User: Which surface of bacterial nucleoside 2-deoxyribosyltransferase does this nanobody cover?

Target: MKRVIYIAGPMTGIEHFNRPAFHAKAQELEKQGWIVINPATLPLGLRQEQYMDICLAMVRSADYVVMLDGWEQSTGANAEYALAISLGHTIYDESMRLLLPYQVQVIAA

Starting nanobody: QLQLVESGGGLVQAGGSMRLSCAASRNIDNSYLGWHRQAPGKQRELVAKIRGGSTDYADSVKGRFTISRDNTKNTVYLQMNSLKVEDTAVYYCAAFDLSDLKAYWGQGTQVTVSS

Predicted structure:
């Protein structure tokens, strides 16, 4: 019924930890009627492990995930993507196109 | 590295039952565990997931399928009852390991439900 979406994307190594991009996307999604879980609302100054603990819980609490451009280069965003796949979330790219799950990796016998 | 191996698939008549098993190569206590399936020409979809004592199911299988685990055997199971032709798919075991923050997938096992 209600549609809850988490915003994932690169933060480390970008000016202002890329928070303006997260807030802009959150505003866009809120205007479209989404309930948005935005990790950029977390306080600055936490350790990376603390951010990951909180953000993985945020992913678990959502039904949808949107991956901001550049997420493929972010270790944190990749972990969030992998969890979202494992939990069966619907995942969009930044343009709100479906990100189809990658093919199941073939494990050598 | 975590390896997952599914077994128990095969041919079954509609209305029948089947139990799938997924053996993990190491401890999976700190993992999100689940079964996914992919029917021909369709996207892979979550069927059931389990973490701790909490389970959840796709609407299409609620009341018919049961996910469970045996911590002493590092194994997760999917009991499938009242099978329908629409349940025909390759079933994959998946784990997201909180220890290394990585997802792992099995090779899949075919389930074919004939009318």
């Amino acid at each position: 019924m209600k549609r809850v979406i988490y915003i994932a994307g690169p933060m480390t190594g970008i000016e202002h930890f890329n928070r303006p991009a997260f807030h802009a996307k959150a505003q866009e999604l809120e205007k479209q009627g989404w309930i948005v879980i935005n990790p950029a609302t977390l306080p600055l100054g936490l350790r990376q492990e603390q951010y990951m603990d909180i953000c993985l819980a945020m992913v678990r609490s959502a039904d949808y995930v949107v991956m901001l451009d550049g997420w493929e280069q972010s270790t944190g965003a990749n972990a969030e993507y992998a969890l979202a796949i494992s939990l069966g979330h619907t995942i969009y790219d930044e343009s709100m196109r479906l990100l189809l799950p990658y093919q199941v990796q073939v494990i050598a016998a | 590295q975590l390896q997952l191996v599914e077994s128990g698939g095969g041919l079954v008549q509609a209305g029948g039952s089947m139990r799938l098993s997924c053996a993990a190569s190491r401890n999976i206590d700190n993992s999100y565990l689940g079964w996914h399936r992919q029917a021909p020409g369709k996207q892979r979809e979550l069927v059931a997931k389990i973490r701790g004592g909490s389970t959840d199911y796709a609407d299409s299988v609620k009341g018919r399928f049961t996910i469970s685990r045996d911590n002493t055997k590092n194994t997760v199971y999917l009991q499938m009852n009242s099978l329908k032709v629409e349940d025909t798919a390759v079933y994959y075991c998946a784990a997201f390991d909180l220890s290394d923050l990585k997802a792992y997938w099995g090779q899949g096992t075919q389930v074919t439900v004939s009318s």

Expert: A largely helical, hydrophobic patch, including target M52, L56, A82, L83 and L87, along with charged R60 and polar S86. The nanobody meets it with all three CDR loops and several framework residues. Numbering is sequential along each chain. Every structure and change in binding here is predicted, not measured.

User: Is the G34A variant a stronger or weaker binder than the start?

Expert: Stronger, by prediction, and it becomes the baseline. Glycine at this CDR1 position has no lasting contact, while alanine grazes target S86. Binder A103 and W105 gain contacts with target A82 and S86 respectively, so the methyl may help the surrounding surface settle.

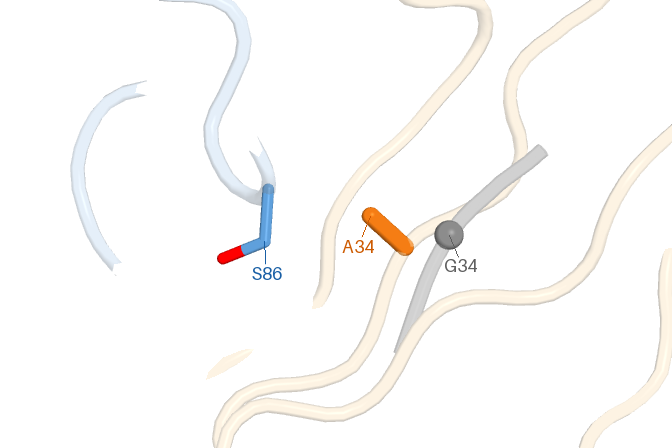
G34A beside target S86, with the old side chain gray, the new one orange and target residues blue. Each close-up shows one of several predicted models, with close polar atoms joined by dashes; the text follows the consensus of the predictions, so the two can differ.

User: Does Y32D with L33Y leave affinity intact?

Expert: Predicted affinity actually increases, and both CDR1 swaps join the baseline. Like the tyrosine, binder D32 lies against target R60, L83 and L87, but its negative charge allows a salt bridge to R60. Neither residue at binder position 33 makes a stable contact. This design alone cannot divide the credit.

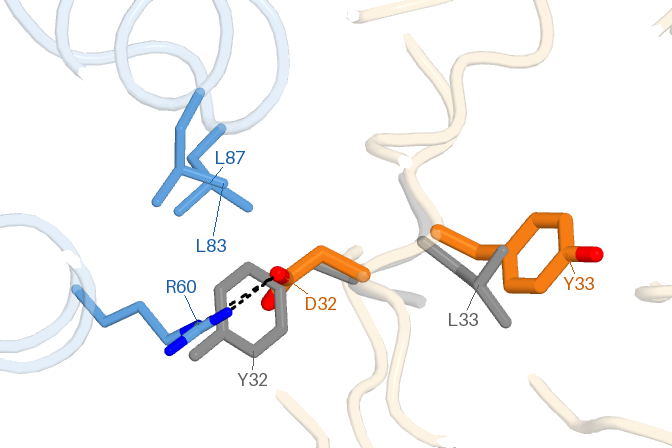
Y32D and L33Y with target R60, L83 and L87.

User: Is binding gained or reduced with D32Y?

Expert: Greatly reduced in the prediction. Tyrosine hydrogen-bonds to target R60 but cannot form the salt bridge. Since binder Y33 stays in place, this reversal points to aspartate as the source of the earlier gain, and D32 is kept.

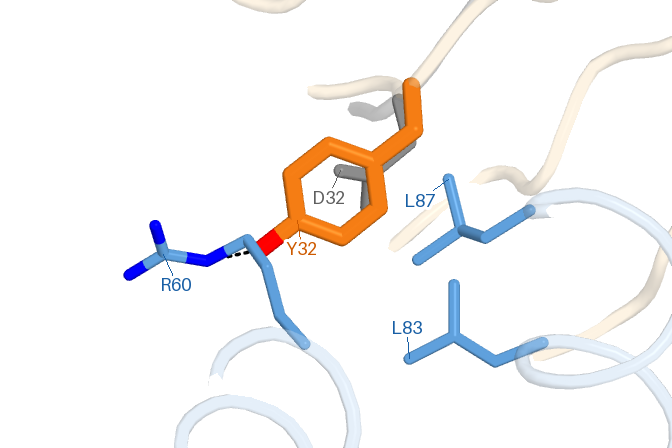
D32Y with target R60, L83 and L87.

User: Is the D32E design stronger or weaker than the baseline?

Expert: Weaker, as modelled. Glutamate keeps the salt bridge to target R60 but loses target L83, and binder K49 slips off target L87. Charge alone seems insufficient: the shorter acid probably fits better.

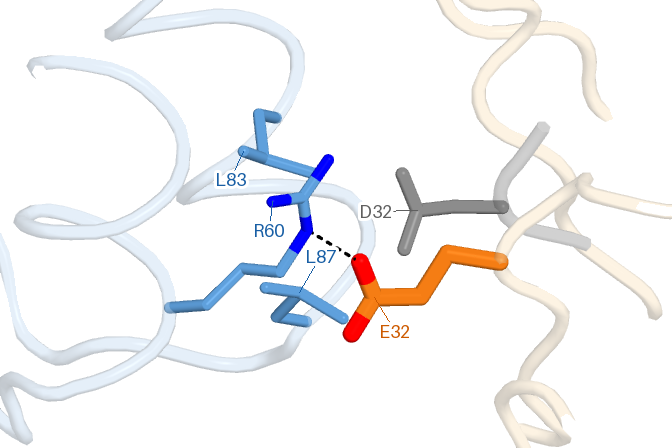
D32E with target R60, L83 and L87.

User: Does R51K leave affinity intact?

Expert: Yes, predicted affinity is about the same, and the baseline stands. In CDR2, the arginine rests against target R60, positive beside positive. Lysine instead hydrogen-bonds to that residue's backbone and touches target L87. Binder D32 and L101 lose contact with target L83 and A79 respectively, perhaps offsetting any benefit.

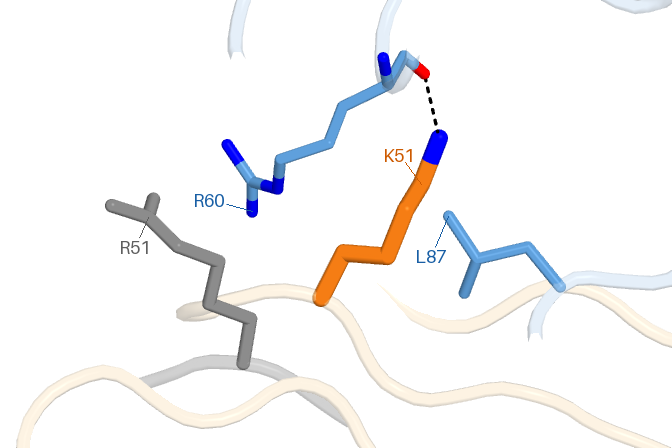
R51K with target R60 and L87.

User: Is binding gained or reduced with R51K plus F96W?

Expert: Sharply reduced, by computation. Binder F96, in CDR3, nestles among target L56, A79, A82 and L83, whereas the variant cannot be placed reliably. Because R51K alone is neutral, suspicion falls on tryptophan, which may be too bulky here.

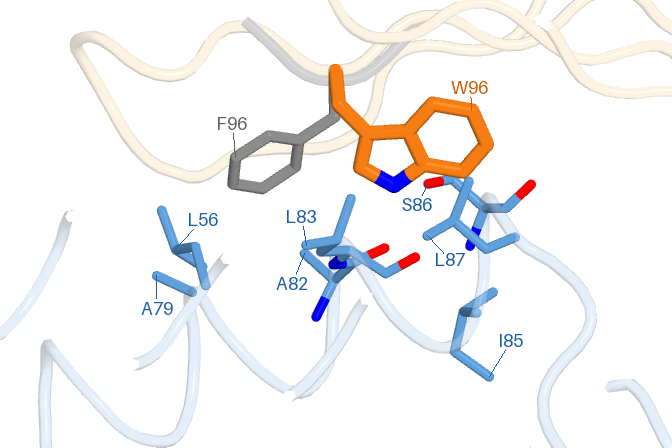
F96W laid onto the earlier design's pose, with target residues including L56, A79, A82 and L83.

User: Does D32H make a stronger or weaker binder?

Expert: A far weaker one in the prediction, with no dependable binding geometry. Histidine replaces the negative charge that pairs with target R60 with a larger, mostly neutral ring, a plausible cause.

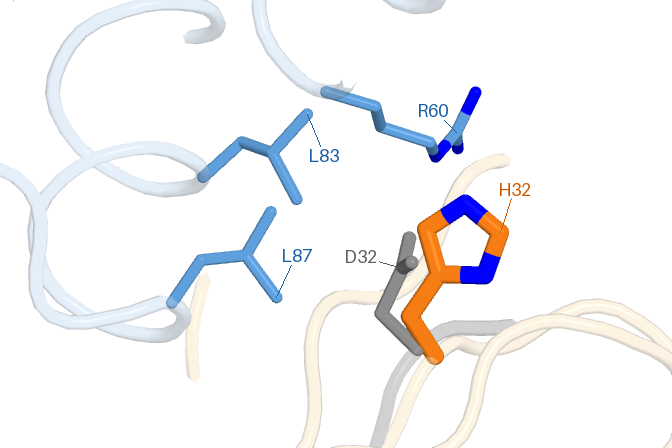
D32H laid onto the earlier design's pose, with target R60, L83 and L87.

User: Does affinity hold up with A34L and K49I?

Expert: No, predicted affinity drops steeply. In the baseline, binder A34 just reaches target S86, and K49 in CDR2 rests on target L87. The variant's placement is uncertain. Leucine might crowd the interface, or isoleucine might lack lysine's reach and polar tip; the two effects cannot be separated.

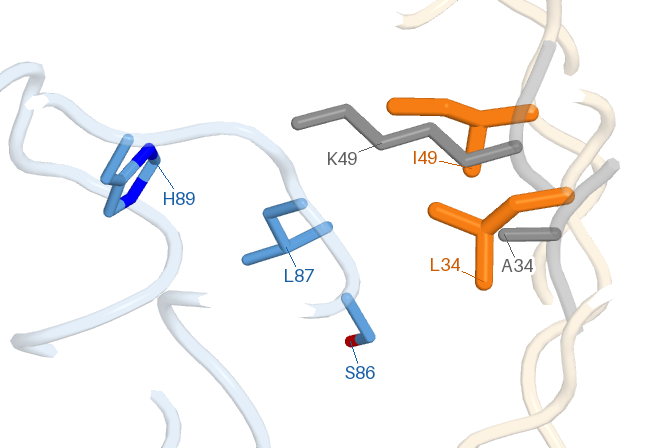
A34L and K49I with target S86, L87 and H89.

User: Is binding gained or reduced with A94R and L101R?

Expert: Heavily reduced, as computed, with no trustworthy pose. These CDR3 swaps replace an alanine brushing target S86 and a leucine against target M52 and A79. Long, charged side chains probably suit such snug or greasy sites poorly, though either swap could be responsible.

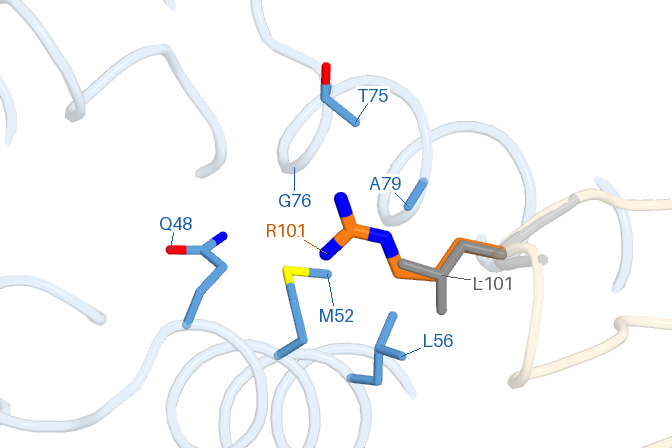
L101R laid onto the earlier design's pose, with target residues including M52, L56 and A79.

User: Is the design with D32H and F96A stronger or weaker?

Expert: Much weaker by prediction, and its position on the target is unresolved. It gives up both the acid facing target R60 and the ring covering the hydrophobic patch. D32H is already very costly alone, so the alanine's share is unknown.

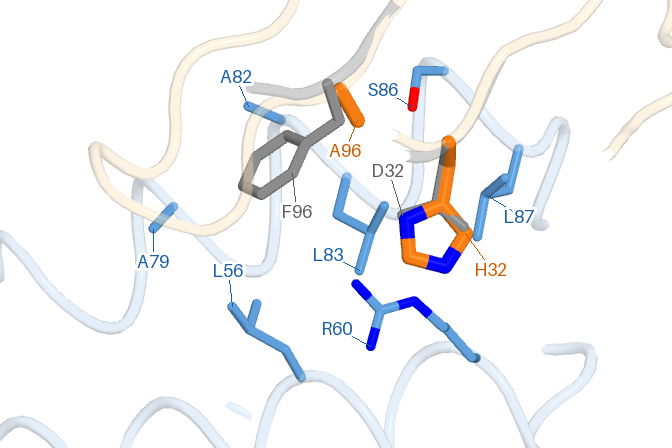
D32H and F96A laid onto the earlier design's pose, with target residues including L56, R60, A82 and L83.

User: Do R51K and L98Y leave affinity intact?

Expert: Modelled affinity actually rises, making this the new baseline. In CDR3, L98 only skims target L56 and R60, while Y98 lies against target L56 and L83. Binder K51 and K49 hydrogen-bond to the target backbone at R60 and L87 respectively, although binder D32 loses its leucine contacts. With R51K neutral alone, the tyrosine's broader surface probably makes the difference, possibly helped by the lysine.

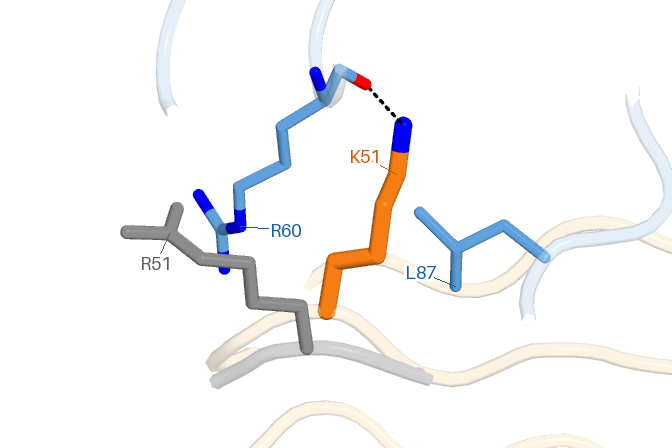
R51K with target R60 and L87, the old binder laid onto the new pose.

User: On this baseline, is binding gained or reduced with D32Y?

Expert: Again, predicted binding is greatly reduced. Tyrosine touches target R60 and L87, but the salt bridge disappears. Binder K51 also loses its backbone hydrogen bond and sits near the like charge of target R60, suggesting that aspartate helps balance these positive groups.

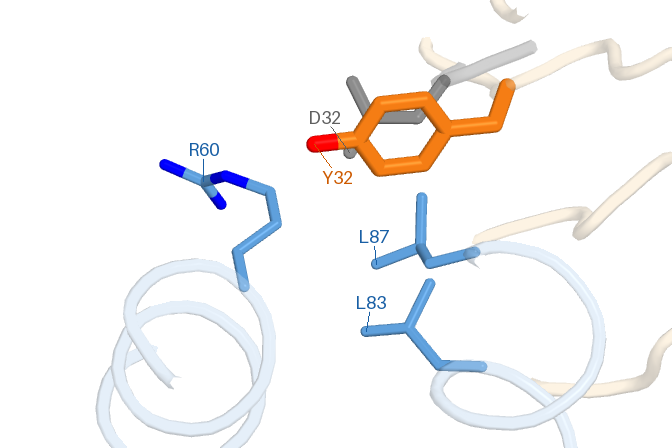
D32Y with target R60, L83 and L87.

User: Is the design with Y98T and L101F stronger or weaker?

Expert: Weaker, by prediction. Binder F101 keeps the leucine's contact with target L56 and adds M52, but T98 loses the tyrosine's hold on target L56 and L83. That loss may outweigh the addition, though neither swap is isolated.

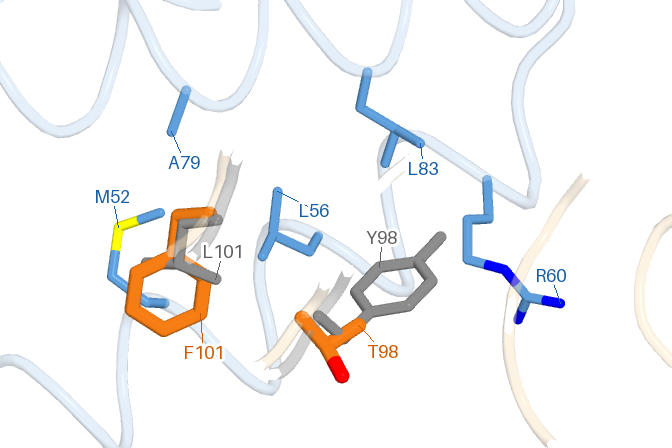
Y98T and L101F with target M52, L56, R60, A79 and L83.

User: Does affinity stay intact with D32W and F96W?

Expert: No, computed affinity falls a long way, and no reliable pose emerges. Tryptophan cannot reproduce the aspartate's salt bridge to target R60, and may overfill the phenylalanine's site at target L56, A82 and L83.

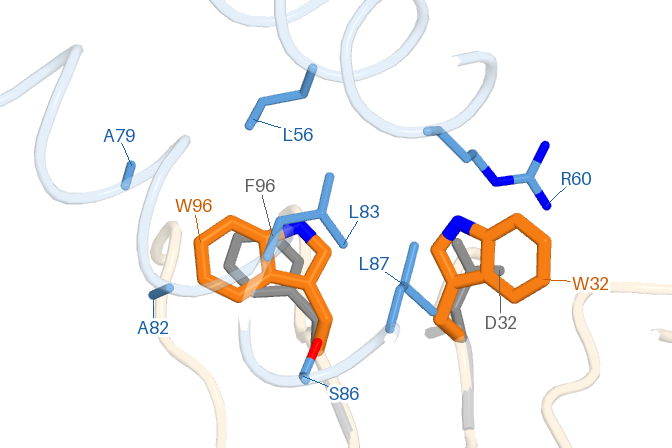
D32W and F96W laid onto the earlier design's pose, with target residues including L56, R60, A82 and L83.

User: Is binding gained or reduced with K51D and F96M?

Expert: Severely reduced in the prediction, with a pose too uncertain to give contacts. An acid near target R60 sounds attractive, but aspartate cannot donate the lysine's hydrogen bond to that backbone. Methionine also lacks the flat ring lying on target L56, A82 and L83. Either could matter.

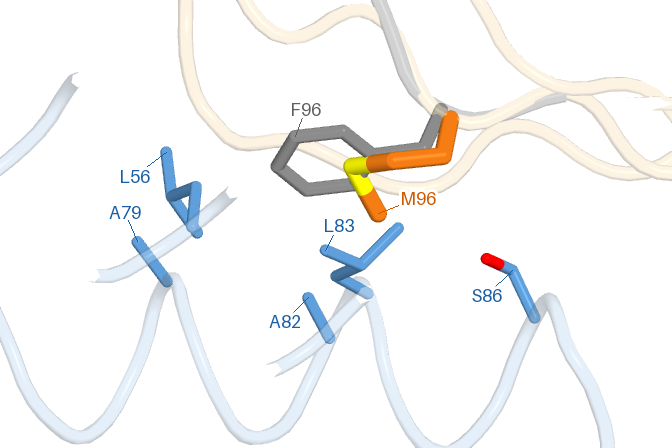
F96M laid onto the earlier design's pose, with target L56, A79, A82, L83 and S86.

User: Do K51W and Y98F give a stronger or weaker binder?

Expert: Weaker, as modelled. Binder F98 retains target L56 and L83 and adds R60. Binder W51 still touches target R60 but loses the backbone hydrogen bond and the contact with target L87. That makes the tryptophan the likelier cause, without clearing Y98F.

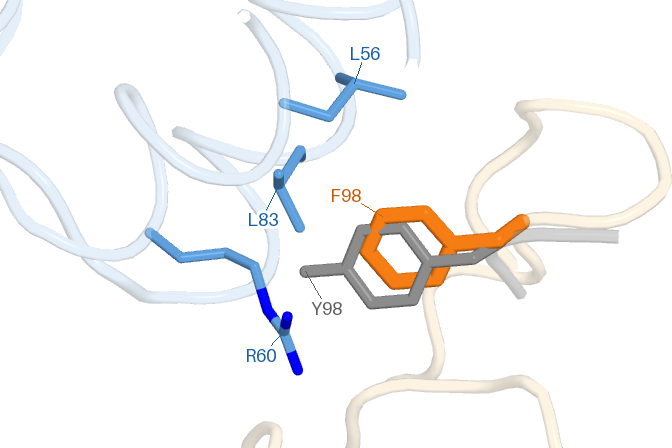
Y98F with target L56, R60 and L83.

User: Do D32T and L101F leave affinity intact?

Expert: No, expected affinity drops sharply. Binder T32 touches target L87 instead of pairing with R60, binder K51 loses its backbone hydrogen bond, and binder Y98 leaves target L83. Binder F101 adds target M52 and A79 to L56, but the wider hydrophobic contact apparently cannot compensate.

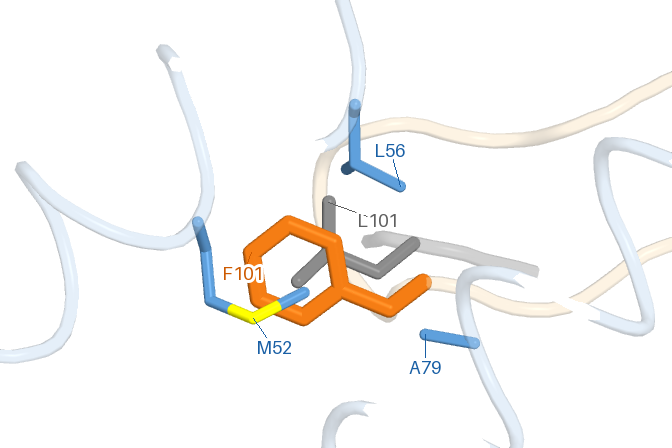
L101F with target M52, L56 and A79.

User: Which design comes out best overall?

Expert: The one carrying Y32D, L33Y, G34A, R51K and L98Y. It is predicted to bind far better than the start, with a confidently modelled interface.

Its sequence: QLQLVESGGGLVQAGGSMRLSCAASRNIDNSDYAWHRQAPGKQRELVAKIKGGSTDYADSVKGRFTISRDNTKNTVYLQMNSLKVEDTAVYYCAAFDYSDLKAYWGQGTQVTVSS

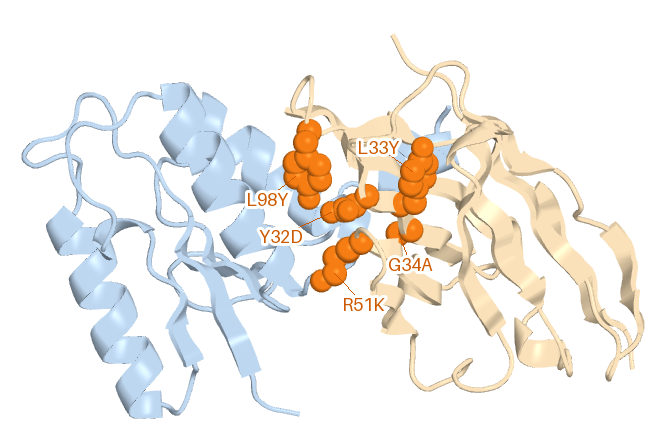
The whole final complex, with the target pale blue, the binder pale orange and side chains that differ from the start as orange spheres.

User: So what does this target want from a binder?

Expert: The predictions most clearly favor aspartate at binder position 32, paired with target R60. Glutamate does worse, and designs changing it to tyrosine, histidine, tryptophan or threonine do far worse. They also favor alanine over glycine at binder position 34, beside target S86.

Over target L56, A82 and L83, the favored CDR3 has phenylalanine at 96, tyrosine at 98 and leucine at 101. Binder lysines 49 and 51 supply hydrogen bonds to the target backbone, though lysine at 51 brings no gain alone. Framework residues H36, L46, Y92 and W105 extend the interface, but their alternatives are untested.

The predictions argue against removing the acid, replacing binder F96 or shrinking Y98, and against bulky or charged replacements for binder A34, A94 and L101. Only the first of these rests on single swaps, so the others are less certain.